# Binder wiki: changes to a three-helix minibinder against a DALR domain-containing protein

The most distinctive residue of this site is an arginine on the target. It sits among mostly greasy helix surfaces, and in the starting design a glutamate of the binder meets it with a salt bridge. The target is the DALR domain-containing protein from Bacillales. Domains of this family are best known from aminoacyl-tRNA synthetases, where they help to recognize tRNA. The binder is a minibinder of three short helices.

Every structure and every outcome on this page was computed by a model; none was measured in an experiment.

Target sequence: LMISVHYRSPINYNLELVESARSGLERIRNSYQLIEERAQIATNIENQQTYIDQIDAILNRFETVMNDDFNTANAITAWYDLAKLANKYVLENTTSTEVIDKFKAVYQIFSDVLGVPLKSKNADELLDEDVEKLIEERNEARKNKDFARADEIRDMLKSQNIILEDTPQGVRFKRG

Starting binder sequence: SPEEEEAEETRAILVMALLILQYQIEQNPGASEQQRELAAQIEEVLANGSDEDRREFLERISQ

The predicted pose of the binder on its target:
Amino acid sequence: LMISVHYRSPINYNLELVESARSGLERIRNSYQLIEERAQIATNIENQQTYIDQIDAILNRFETVMNDDFNTANAITAWYDLAKLANKYVLENTTSTEVIDKFKAVYQIFSDVLGVPLKSKNADELLDEDVEKLIEERNEARKNKDFARADEIRDMLKSQNIILEDTPQGVRFKRG
Amino acid sequence: SPEEEEAEETRAILVMALLILQYQIEQNPGASEQQRELAAQIEEVLANGSDEDRREFLERISQ
Repeated sequence: LMISVHYRSPINYNLELVESARSGLERIRNSYQLIEERAQIATNIENQQTYIDQIDAILNRFETVMNDDFNTANAITAWYDLAKLANKYVLENTTSTEVIDKFKAVYQIFSDVLGVPLKSKNADELLDEDVEKLIEERNEARKNKDFARADEIRDMLKSQNIILEDTPQGVRFKRG
Repeated sequence: SPEEEEAEETRAILVMALLILQYQIEQNPGASEQQRELAAQIEEVLANGSDEDRREFLERISQ
């Protein structure tokens, strides 16, 4: 990445800054991916208000630094705190649709405001919506005992680095 | 297109680098006047600049 930038220009980049940027972006994106994966099996449960409160506190801190001082320097630490909280939350035995939706909404706000996409999009990468449709088609094929079609769908998803997981809560997917 | 996807990723890394640099300067009580002015310029270009403004800014400070 930075080799081409460094050849003819006295850029104030250094390898440490570039690596910190790449690592921070990966940290944000990996935690968001974990939230998306957990969303596939989230349920409509109560009693996770402590997580809602913590997400709200992080969002309020972000909004304060962006609105009052226009000081973007501390916006990144709010995003890192959100990622840390997300990593903790996905380890809970049960996760609620309300908390998951809250995480997704706040990640989207930070992404929109700072201009940092939550995913590295690839021209040949299936959208989550398309993956979910294929999973539903696979479920229907299995119900109808069309195991050849079901295997075909699983193999196609695997070729896209998408691994299906049968869990007690249902079928979910991971991006490899 | 792959070229558009690579350009978007490069811009994402640039924004992250600018945010991290700004934060490092703002947290350093020994930062010079020039560094503090740089942090204020980073804040301005992130808040109000287009992607092209941000790229042009980076090119300027790299000269």

## The starting interface

The arginine is target R29, and its partner is binder E9. Most of the contact came from the binder's first helix. At its center, binder M16 sat in a greasy pocket formed by target A21, G24, L25, I28, I76, Y80 and V116. Next to it, binder A17, I20 and L21 lay against target L17, while binder L19 reached T72, I76 and L114. Further along, binder Q22 hydrogen-bonded to T72 and to the backbone of A73, and Y23 and E26 also leaned on A73. Near the start of the helix, binder E5 touched target K121 and N122. The second helix added light contact with target F70 through E43 and A47.

Each trial below was compared with the baseline, meaning the best design so far. Its changes were carried forward only if it became the new baseline.

## Trial 1: A17->R with E26->F

Both changes were in the first helix. Binder A17 rested on target L17, and binder E26 rested on target A73. With A17->R and E26->F, the association of this binder with the target was predicted to deteriorate severely, and the baseline stayed as it was. The model could not place the variant with confidence, so no new contacts can be described. A likely reason is that a long, charged arginine suited the greasy surface at L17 poorly, but the pair does not show how much E26->F contributed.

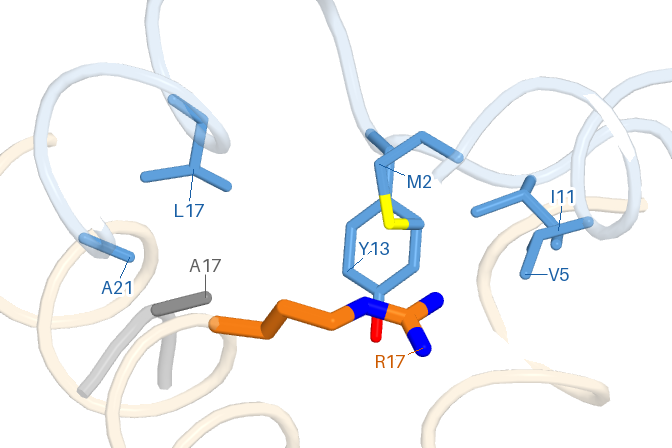
Close-up of A17->R laid onto the earlier design's pose, with the old side chain gray, the new one orange and target residues M2, V5, I11, Y13, L17 and A21 blue. These views use one predicted model apiece and draw its polar contacts as dashes; a bond that most other predictions lack is treated as absent in the text.

## Trial 2: I61->Y with S62->D

These neighbors sat at the end of the third helix. Binder I61 had no steady contact with the target, and S62 only grazed N12. The I61->Y, S62->D variant looked, by prediction, like neither a better nor a worse binder than the baseline, which was kept. Y61 came just within reach of target N14, and D62 settled against Y13. These contacts were probably too peripheral to matter much.

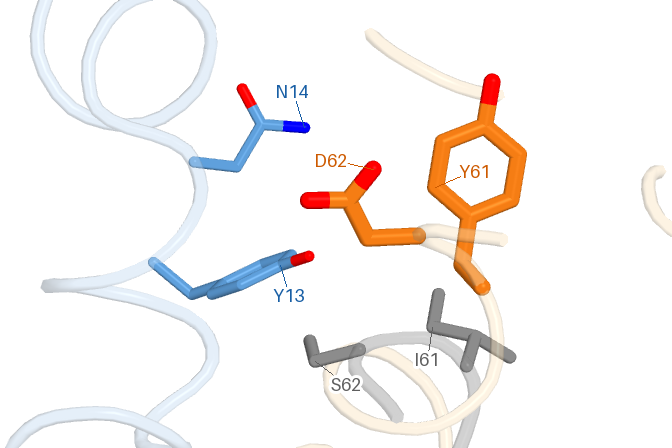
Close-up of S62->D and I61->Y, with the old binder laid onto the new pose and target residues Y13 and N14 drawn.

## Trial 3: A17->K with E43->D

Binder A17 again started out against target L17. Binder E43, in the second helix, lay against target F70. The sequence containing A17->K and E43->D was predicted to bind the target far more loosely, so the baseline did not move. Once more the model gave no trustworthy placement. E43->D kept the negative charge, which makes the lysine the more natural suspect: like arginine, it brought length and charge to a greasy spot. That remains an inference, since neither change was tried alone.

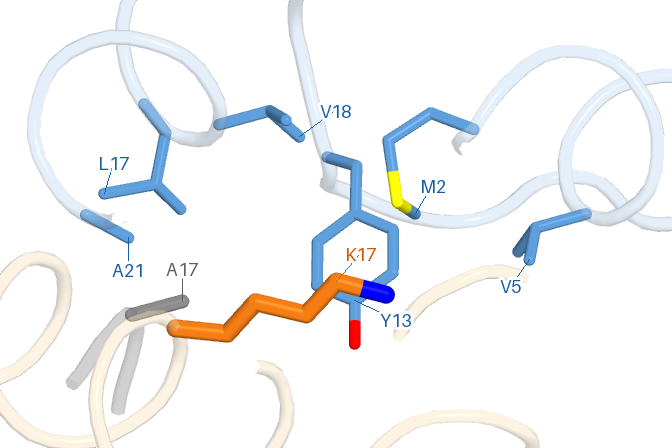
Close-up of A17->K laid onto the earlier design's pose, with target residues M2, V5, Y13, L17, V18 and A21 drawn.

## Trial 4: M16->Y

This single change fell at the center of the first helix, where binder M16 filled the pocket of A21, G24, L25, I28, I76, Y80 and V116. There was reason to expect that M16->Y made binding to the target much weaker, and the baseline was retained. No reliable pose came out of the prediction. Tyrosine is bulkier and more rigid than methionine and carries a polar hydroxyl, so it probably fitted this greasy pocket badly.

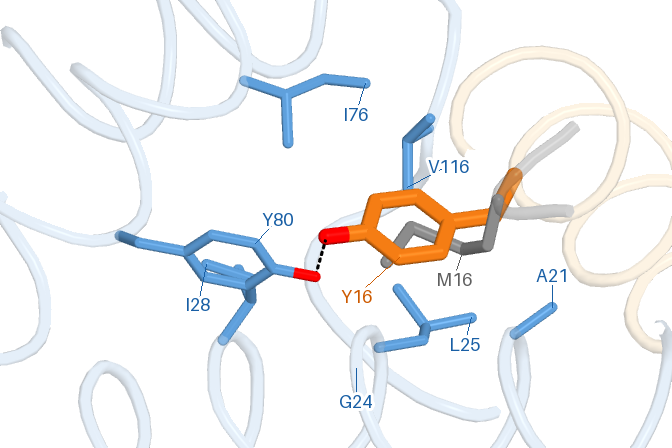
Close-up of M16->Y, with target residues A21, G24, L25, I28, I76, Y80 and V116 drawn.

## Trial 5: L38->V

Binder L38 sat in the second helix and had no steady contact with the target. With L38->V, the association of this binder with the target was predicted to improve, and the variant became the new baseline. V38 made no steady contact either, so the interface does not explain the gain.

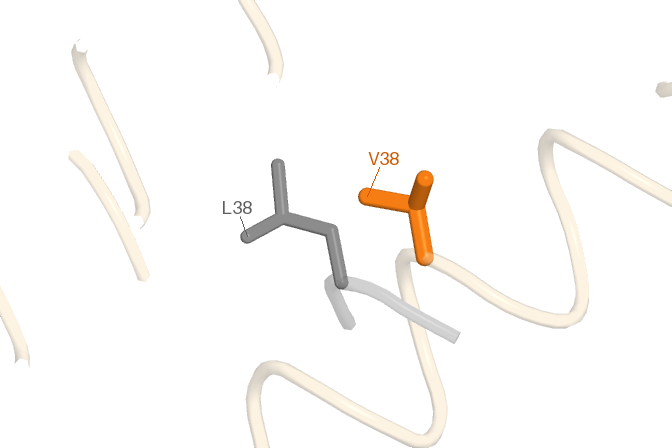
Close-up of L38->V, with no target residue close enough to be drawn.

## Trial 6: L19->W with Q22->M

Both residues belonged to the first helix. Binder L19 lay against target T72, I76 and L114. Binder Q22 hydrogen-bonded to T72 and to the backbone of A73, and packed against both residues. The L19->W, Q22->M variant looked, by prediction, like neither a better nor a worse binder than the baseline, which stayed in place. W19 kept T72 and L114, exchanged I76 for A73, and hydrogen-bonded to the backbone of L114. M22 gave up the polar contacts and merely brushed A73. The pose also shifted, bringing binder Y23 onto N74 and placing binder E43 near target D69, which has the same charge. Gains and losses may have offset each other.

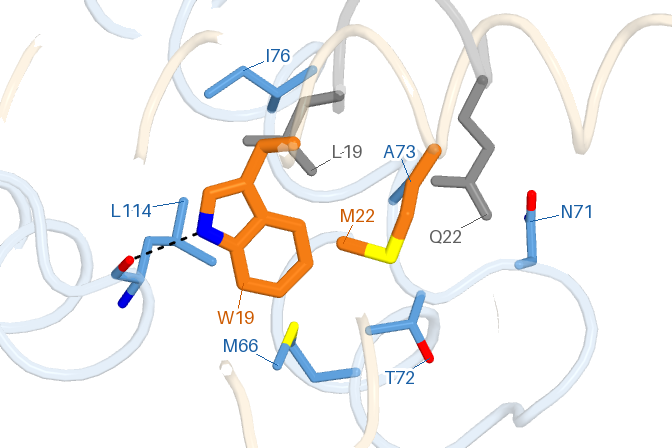
Close-up of L19->W and Q22->M, with target residues M66, N71, T72, A73, I76 and L114 drawn.

## Trial 7: A31->L with L58->F

Binder A31, in the loop between the first two helices, had no steady contact with the target. Binder L58, in the third helix, only skimmed L17. The sequence containing A31->L and L58->F was predicted to bind the target more tightly, and it became the new baseline. F58 now lay against target V18, while L31 still made no steady contact. As the pose shifted, binder R11 hydrogen-bonded to the backbone of G115, L21 reached Y13, and Q24 hydrogen-bonded to Y13; Q22 lost its hydrogen bond to the backbone of A73. The larger aromatic ring at 58 probably helped to cover V18, but the two changes were never separated.

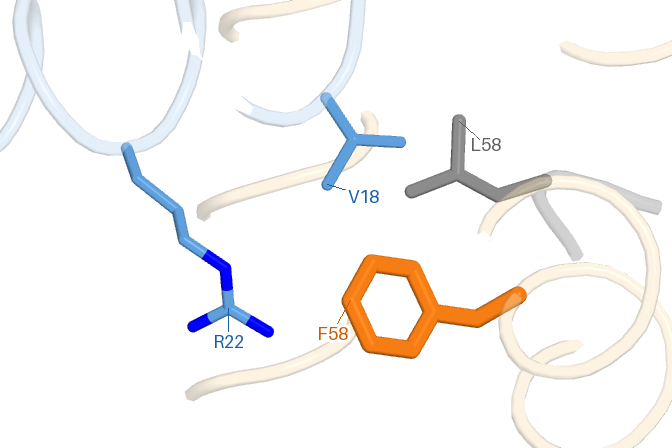
Close-up of L58->F, with the old binder laid onto the new pose and target residues V18 and R22 drawn.

## Trial 8: L21->F with Q35->E

Binder L21, in the first helix, packed on target Y13 and L17. Binder Q35, in the second, packed on Y13. There was reason to expect that L21->F and Q35->E together made binding to the target weaker, and the baseline was kept. F21 held Y13 but let go of L17, and E35 stayed on Y13. Binder V38 picked up N14 and F58 picked up R22, while R11 lost its hydrogen bond to the backbone of G115. The bulk of the phenylalanine may have cost the contact with L17, though E35 could share the blame.

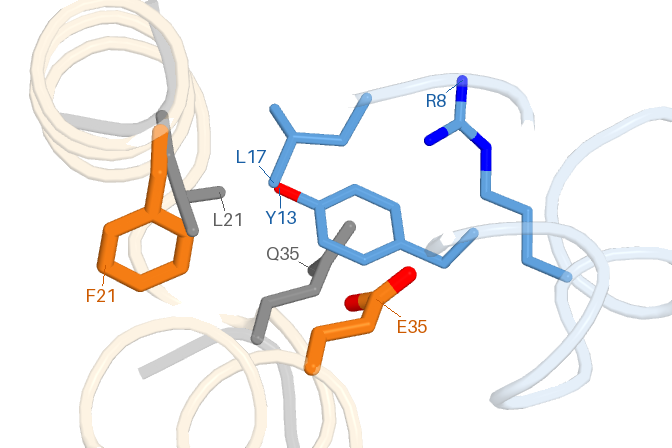
Close-up of L21->F and Q35->E, with target residues R8, Y13 and L17 drawn.

## Trial 9: E5->M with Q22->P

Binder E5, near the start of the first helix, packed on target K121. Binder Q22, further along that helix, hydrogen-bonded to T72 and packed on A73. With E5->M and Q22->P, the association of this binder with the target was predicted to deteriorate severely, leaving the baseline unchanged. M5 and P22 kept only faint contacts, with K121 and N122 and with T72 respectively. Binder V15 also lost V116, Y23 lost T77 and R11 lost the backbone of G115, although A12 reached P117 and L31 reached Y13. Proline fits poorly in the middle of a helix, which probably explains much of the damage, but the share of E5->M is unknown.

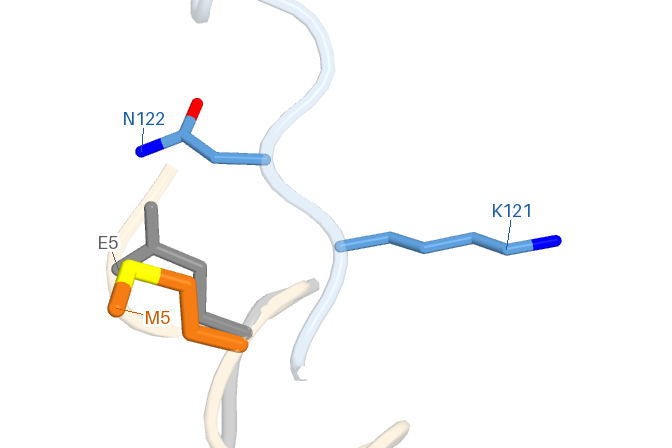
Close-up of E5->M, with the old binder laid onto the new pose and target residues K121 and N122 drawn.

## Trial 10: M16->I with Q22->E

Binder M16 still filled its central pocket, and Q22 held T72 and A73. The M16->I, Q22->E variant looked, by prediction, like neither a better nor a worse binder than the baseline, which was retained. I16 stayed on A21, L25, I76 and V116 but no longer reached G24, I28 or Y80. E22 kept both of the old contacts, and binder F58 gained R22. Isoleucine is also greasy, which probably let it stand in for methionine.

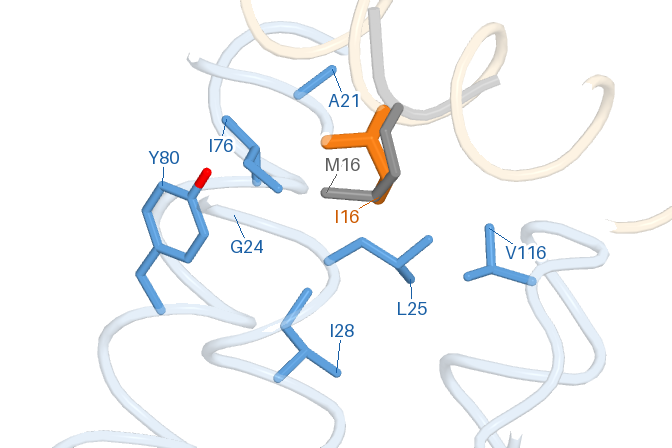
Close-up of M16->I, with target residues A21, G24, L25, I28, I76, Y80 and V116 drawn.

## Trial 11: M16->K

The same position was changed alone, starting again from methionine in its full pocket. The sequence containing M16->K was predicted to bind the target far more loosely, and the baseline held its place. The model found no pose it could trust. The likely reason is charge: lysine had a greasy pocket around it and no acidic partner among the residues lining it.

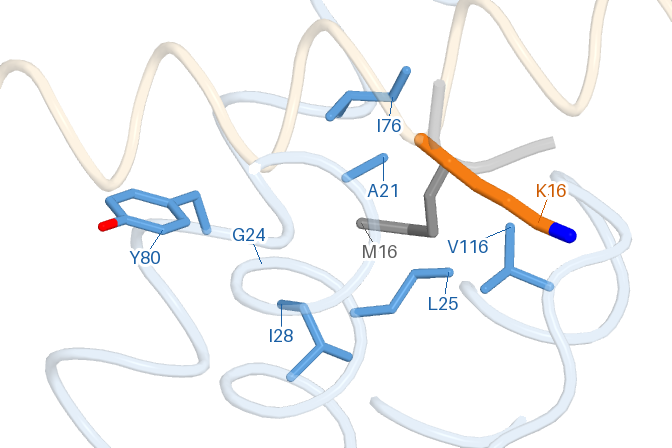
Close-up of M16->K, with target residues A21, G24, L25, I28, I76, Y80 and V116 drawn.

## Trial 12: Q24->N

Binder Q24, late in the first helix, hydrogen-bonded to target Y13. There was reason to expect that Q24->N made binding to the target neither stronger nor weaker, and the baseline was kept. The shorter N24 only just touched Y13, but binder Q35 now hydrogen-bonded to that tyrosine, which may have made up for the loss.

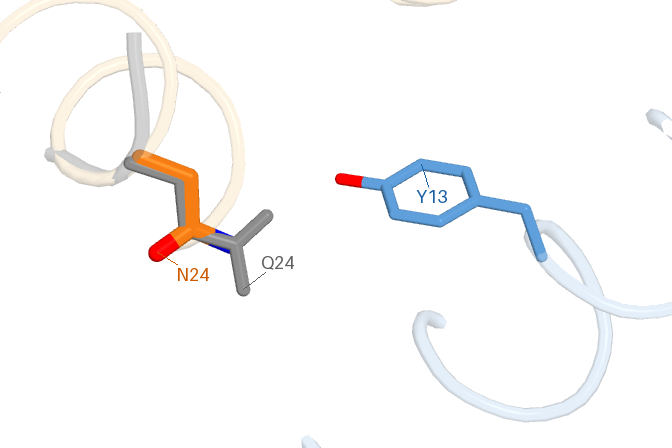
Close-up of Q24->N, with target residue Y13 drawn.

## Trial 13: E5->R with Q24->E

Binder E5 packed on target K121, and Q24 hydrogen-bonded to Y13. With E5->R and Q24->E, the association of this binder with the target was predicted to hold, and the baseline did not change. R5 still packed on K121 despite the like charges, and E24 still hydrogen-bonded to Y13. The preserved contacts fit the unchanged result.

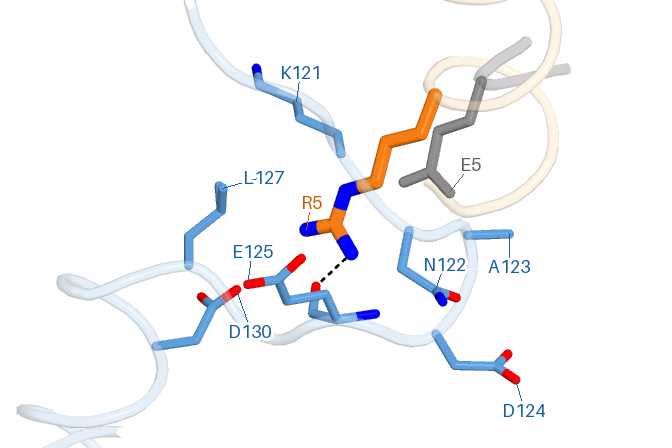
Close-up of E5->R, with target residues K121, N122, A123, D124, E125, L127 and D130 drawn.

## Trial 14: E9->K with I42->R

Binder E9, in the first helix, formed the salt bridge with target R29. Binder I42, in the second, barely met L17. The E9->K, I42->R variant looked, by prediction, like a far worse binder than the baseline, which was retained. No dependable pose was available. E9->K put a positive charge where a negative one had paired with R29, so repulsion is a likely cause; I42->R added another charge, and its effect cannot be told apart.

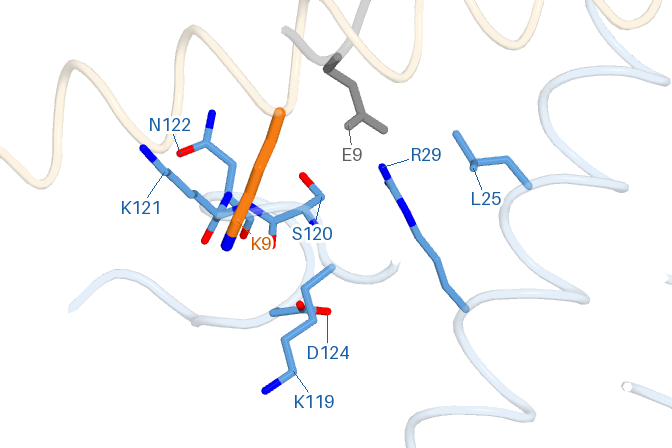
Close-up of E9->K laid onto the earlier design's pose, with target residues L25, R29, K119, S120, K121, N122 and D124 drawn.

## Trial 15: E5->Q with Y23->S

Binder E5 packed on target K121, and Y23 packed on A73 and T77. The sequence containing E5->Q and Y23->S was predicted to bind the target with unchanged tightness, so the baseline stayed. Q5 hydrogen-bonded to the backbone of K121 and A123 and also packed on K121 and N122. The smaller S23 kept A73 but lost T77. The new polar contacts may have balanced the lost aromatic surface.

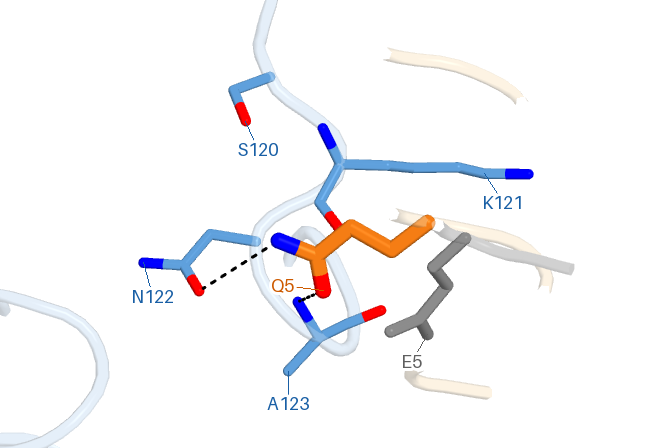
Close-up of E5->Q, with target residues S120, K121, N122 and A123 drawn.

## Trial 16: E5->A with L21->A

Binder E5 packed on target K121, and L21 packed on Y13 and L17. There was reason to expect that E5->A and L21->A together made binding to the target stronger, and the variant became the new baseline. A5 only grazed K121, N122 and A123, and A21 kept L17 but not Y13. In the second helix, binder Q34 now hydrogen-bonded to the backbone of P10 and packed on Y13, which V38 also reached. A smaller side chain at 21 may have left room for the second helix at Y13, but the two changes were not tested apart.

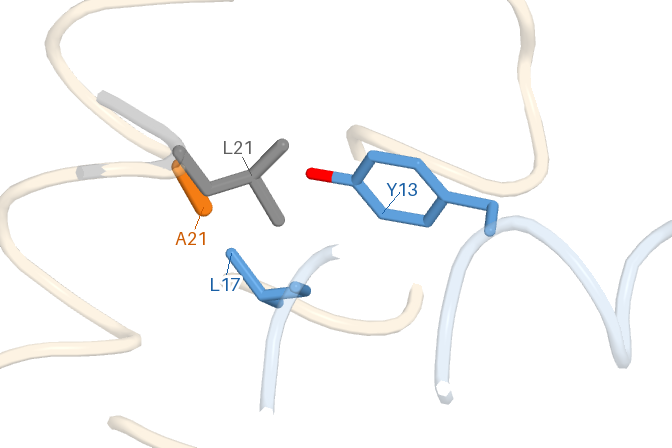
Close-up of L21->A, with target residues Y13 and L17 drawn.

## Trial 17: E4->P with E8->Q

Both residues lay near the start of the first helix. Binder E4 had no steady contact with the target, while E8 packed on K121 and formed a salt bridge with it. With E4->P and E8->Q, the association of this binder with the target was predicted to hold, and the baseline was kept. P4 still touched nothing steadily. Q8 lacked the charge for a salt bridge but packed on P117 and K121, while binder Q34 lost P10 and Y13. The contacts do not clearly explain why these losses cost nothing.

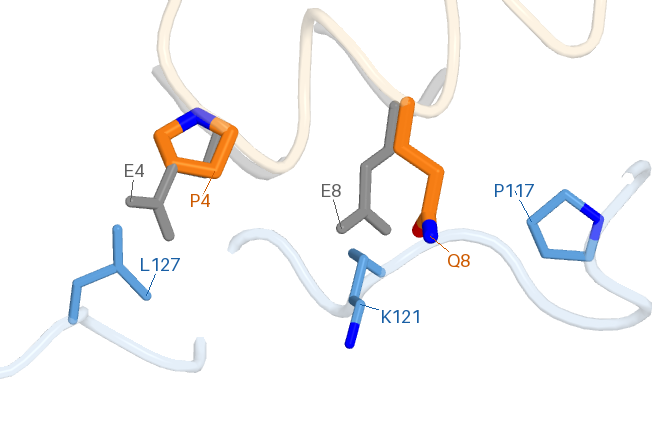
Close-up of E8->Q and E4->P, with target residues P117, K121 and L127 drawn.

## The best design

The overall best was the variant from trial 16. It carried L38->V, A31->L, L58->F, E5->A and L21->A, and was predicted to bind far better than the starting design.

Final binder sequence: SPEEAEAEETRAILVMALLIAQYQIEQNPGLSEQQREVAAQIEEVLANGSDEDRREFFERISQ

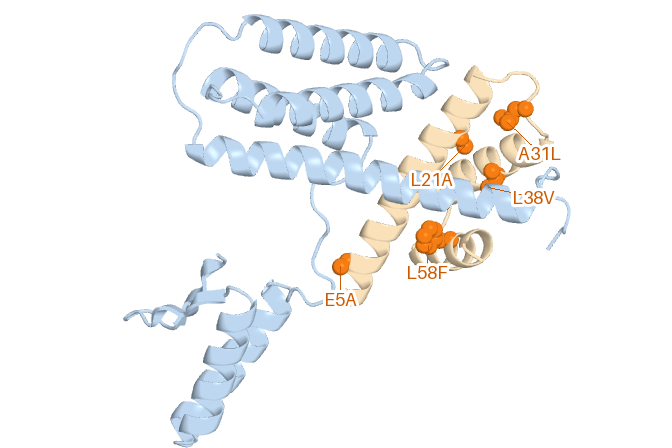
The whole final complex, with the target pale blue, the binder pale orange and the side chains that differ from the start shown as orange spheres.

## What this target wants from a binder

The predictions favor a greasy, flexible side chain at binder position 16, in the pocket between target L25, I76 and V116. Methionine served there throughout, and isoleucine held in a paired trial. Tyrosine and lysine, each tried alone, were both predicted to be very costly.

At position 17, against target L17, they favor keeping the small alanine. Both long, positively charged replacements came with a large predicted loss, though each had a partner change. Position 21, also near L17, appears to prefer a small side chain: alanine was part of an improvement and phenylalanine part of a decline, again in pairs.

At position 9, an acidic residue suits target R29. Lysine there is best avoided, with the caution that it was tried only together with I42->R. Position 24 should stay polar to meet Y13; glutamine, asparagine and glutamate all seemed to serve.

Position 22 tolerated glutamate and methionine in paired trials, but proline there, in mid-helix, is a poor bet. Position 5, beside K121, was forgiving: arginine and glutamine held, and alanine was part of a gain. Methionine at 5 was seen only alongside that proline, so it remains unjudged.

Away from the first helix, the predictions favor valine at 38, a gain seen in isolation but not explained by contacts. They also favor phenylalanine at 58 near V18 together with leucine at 31, without showing which of the two matters more.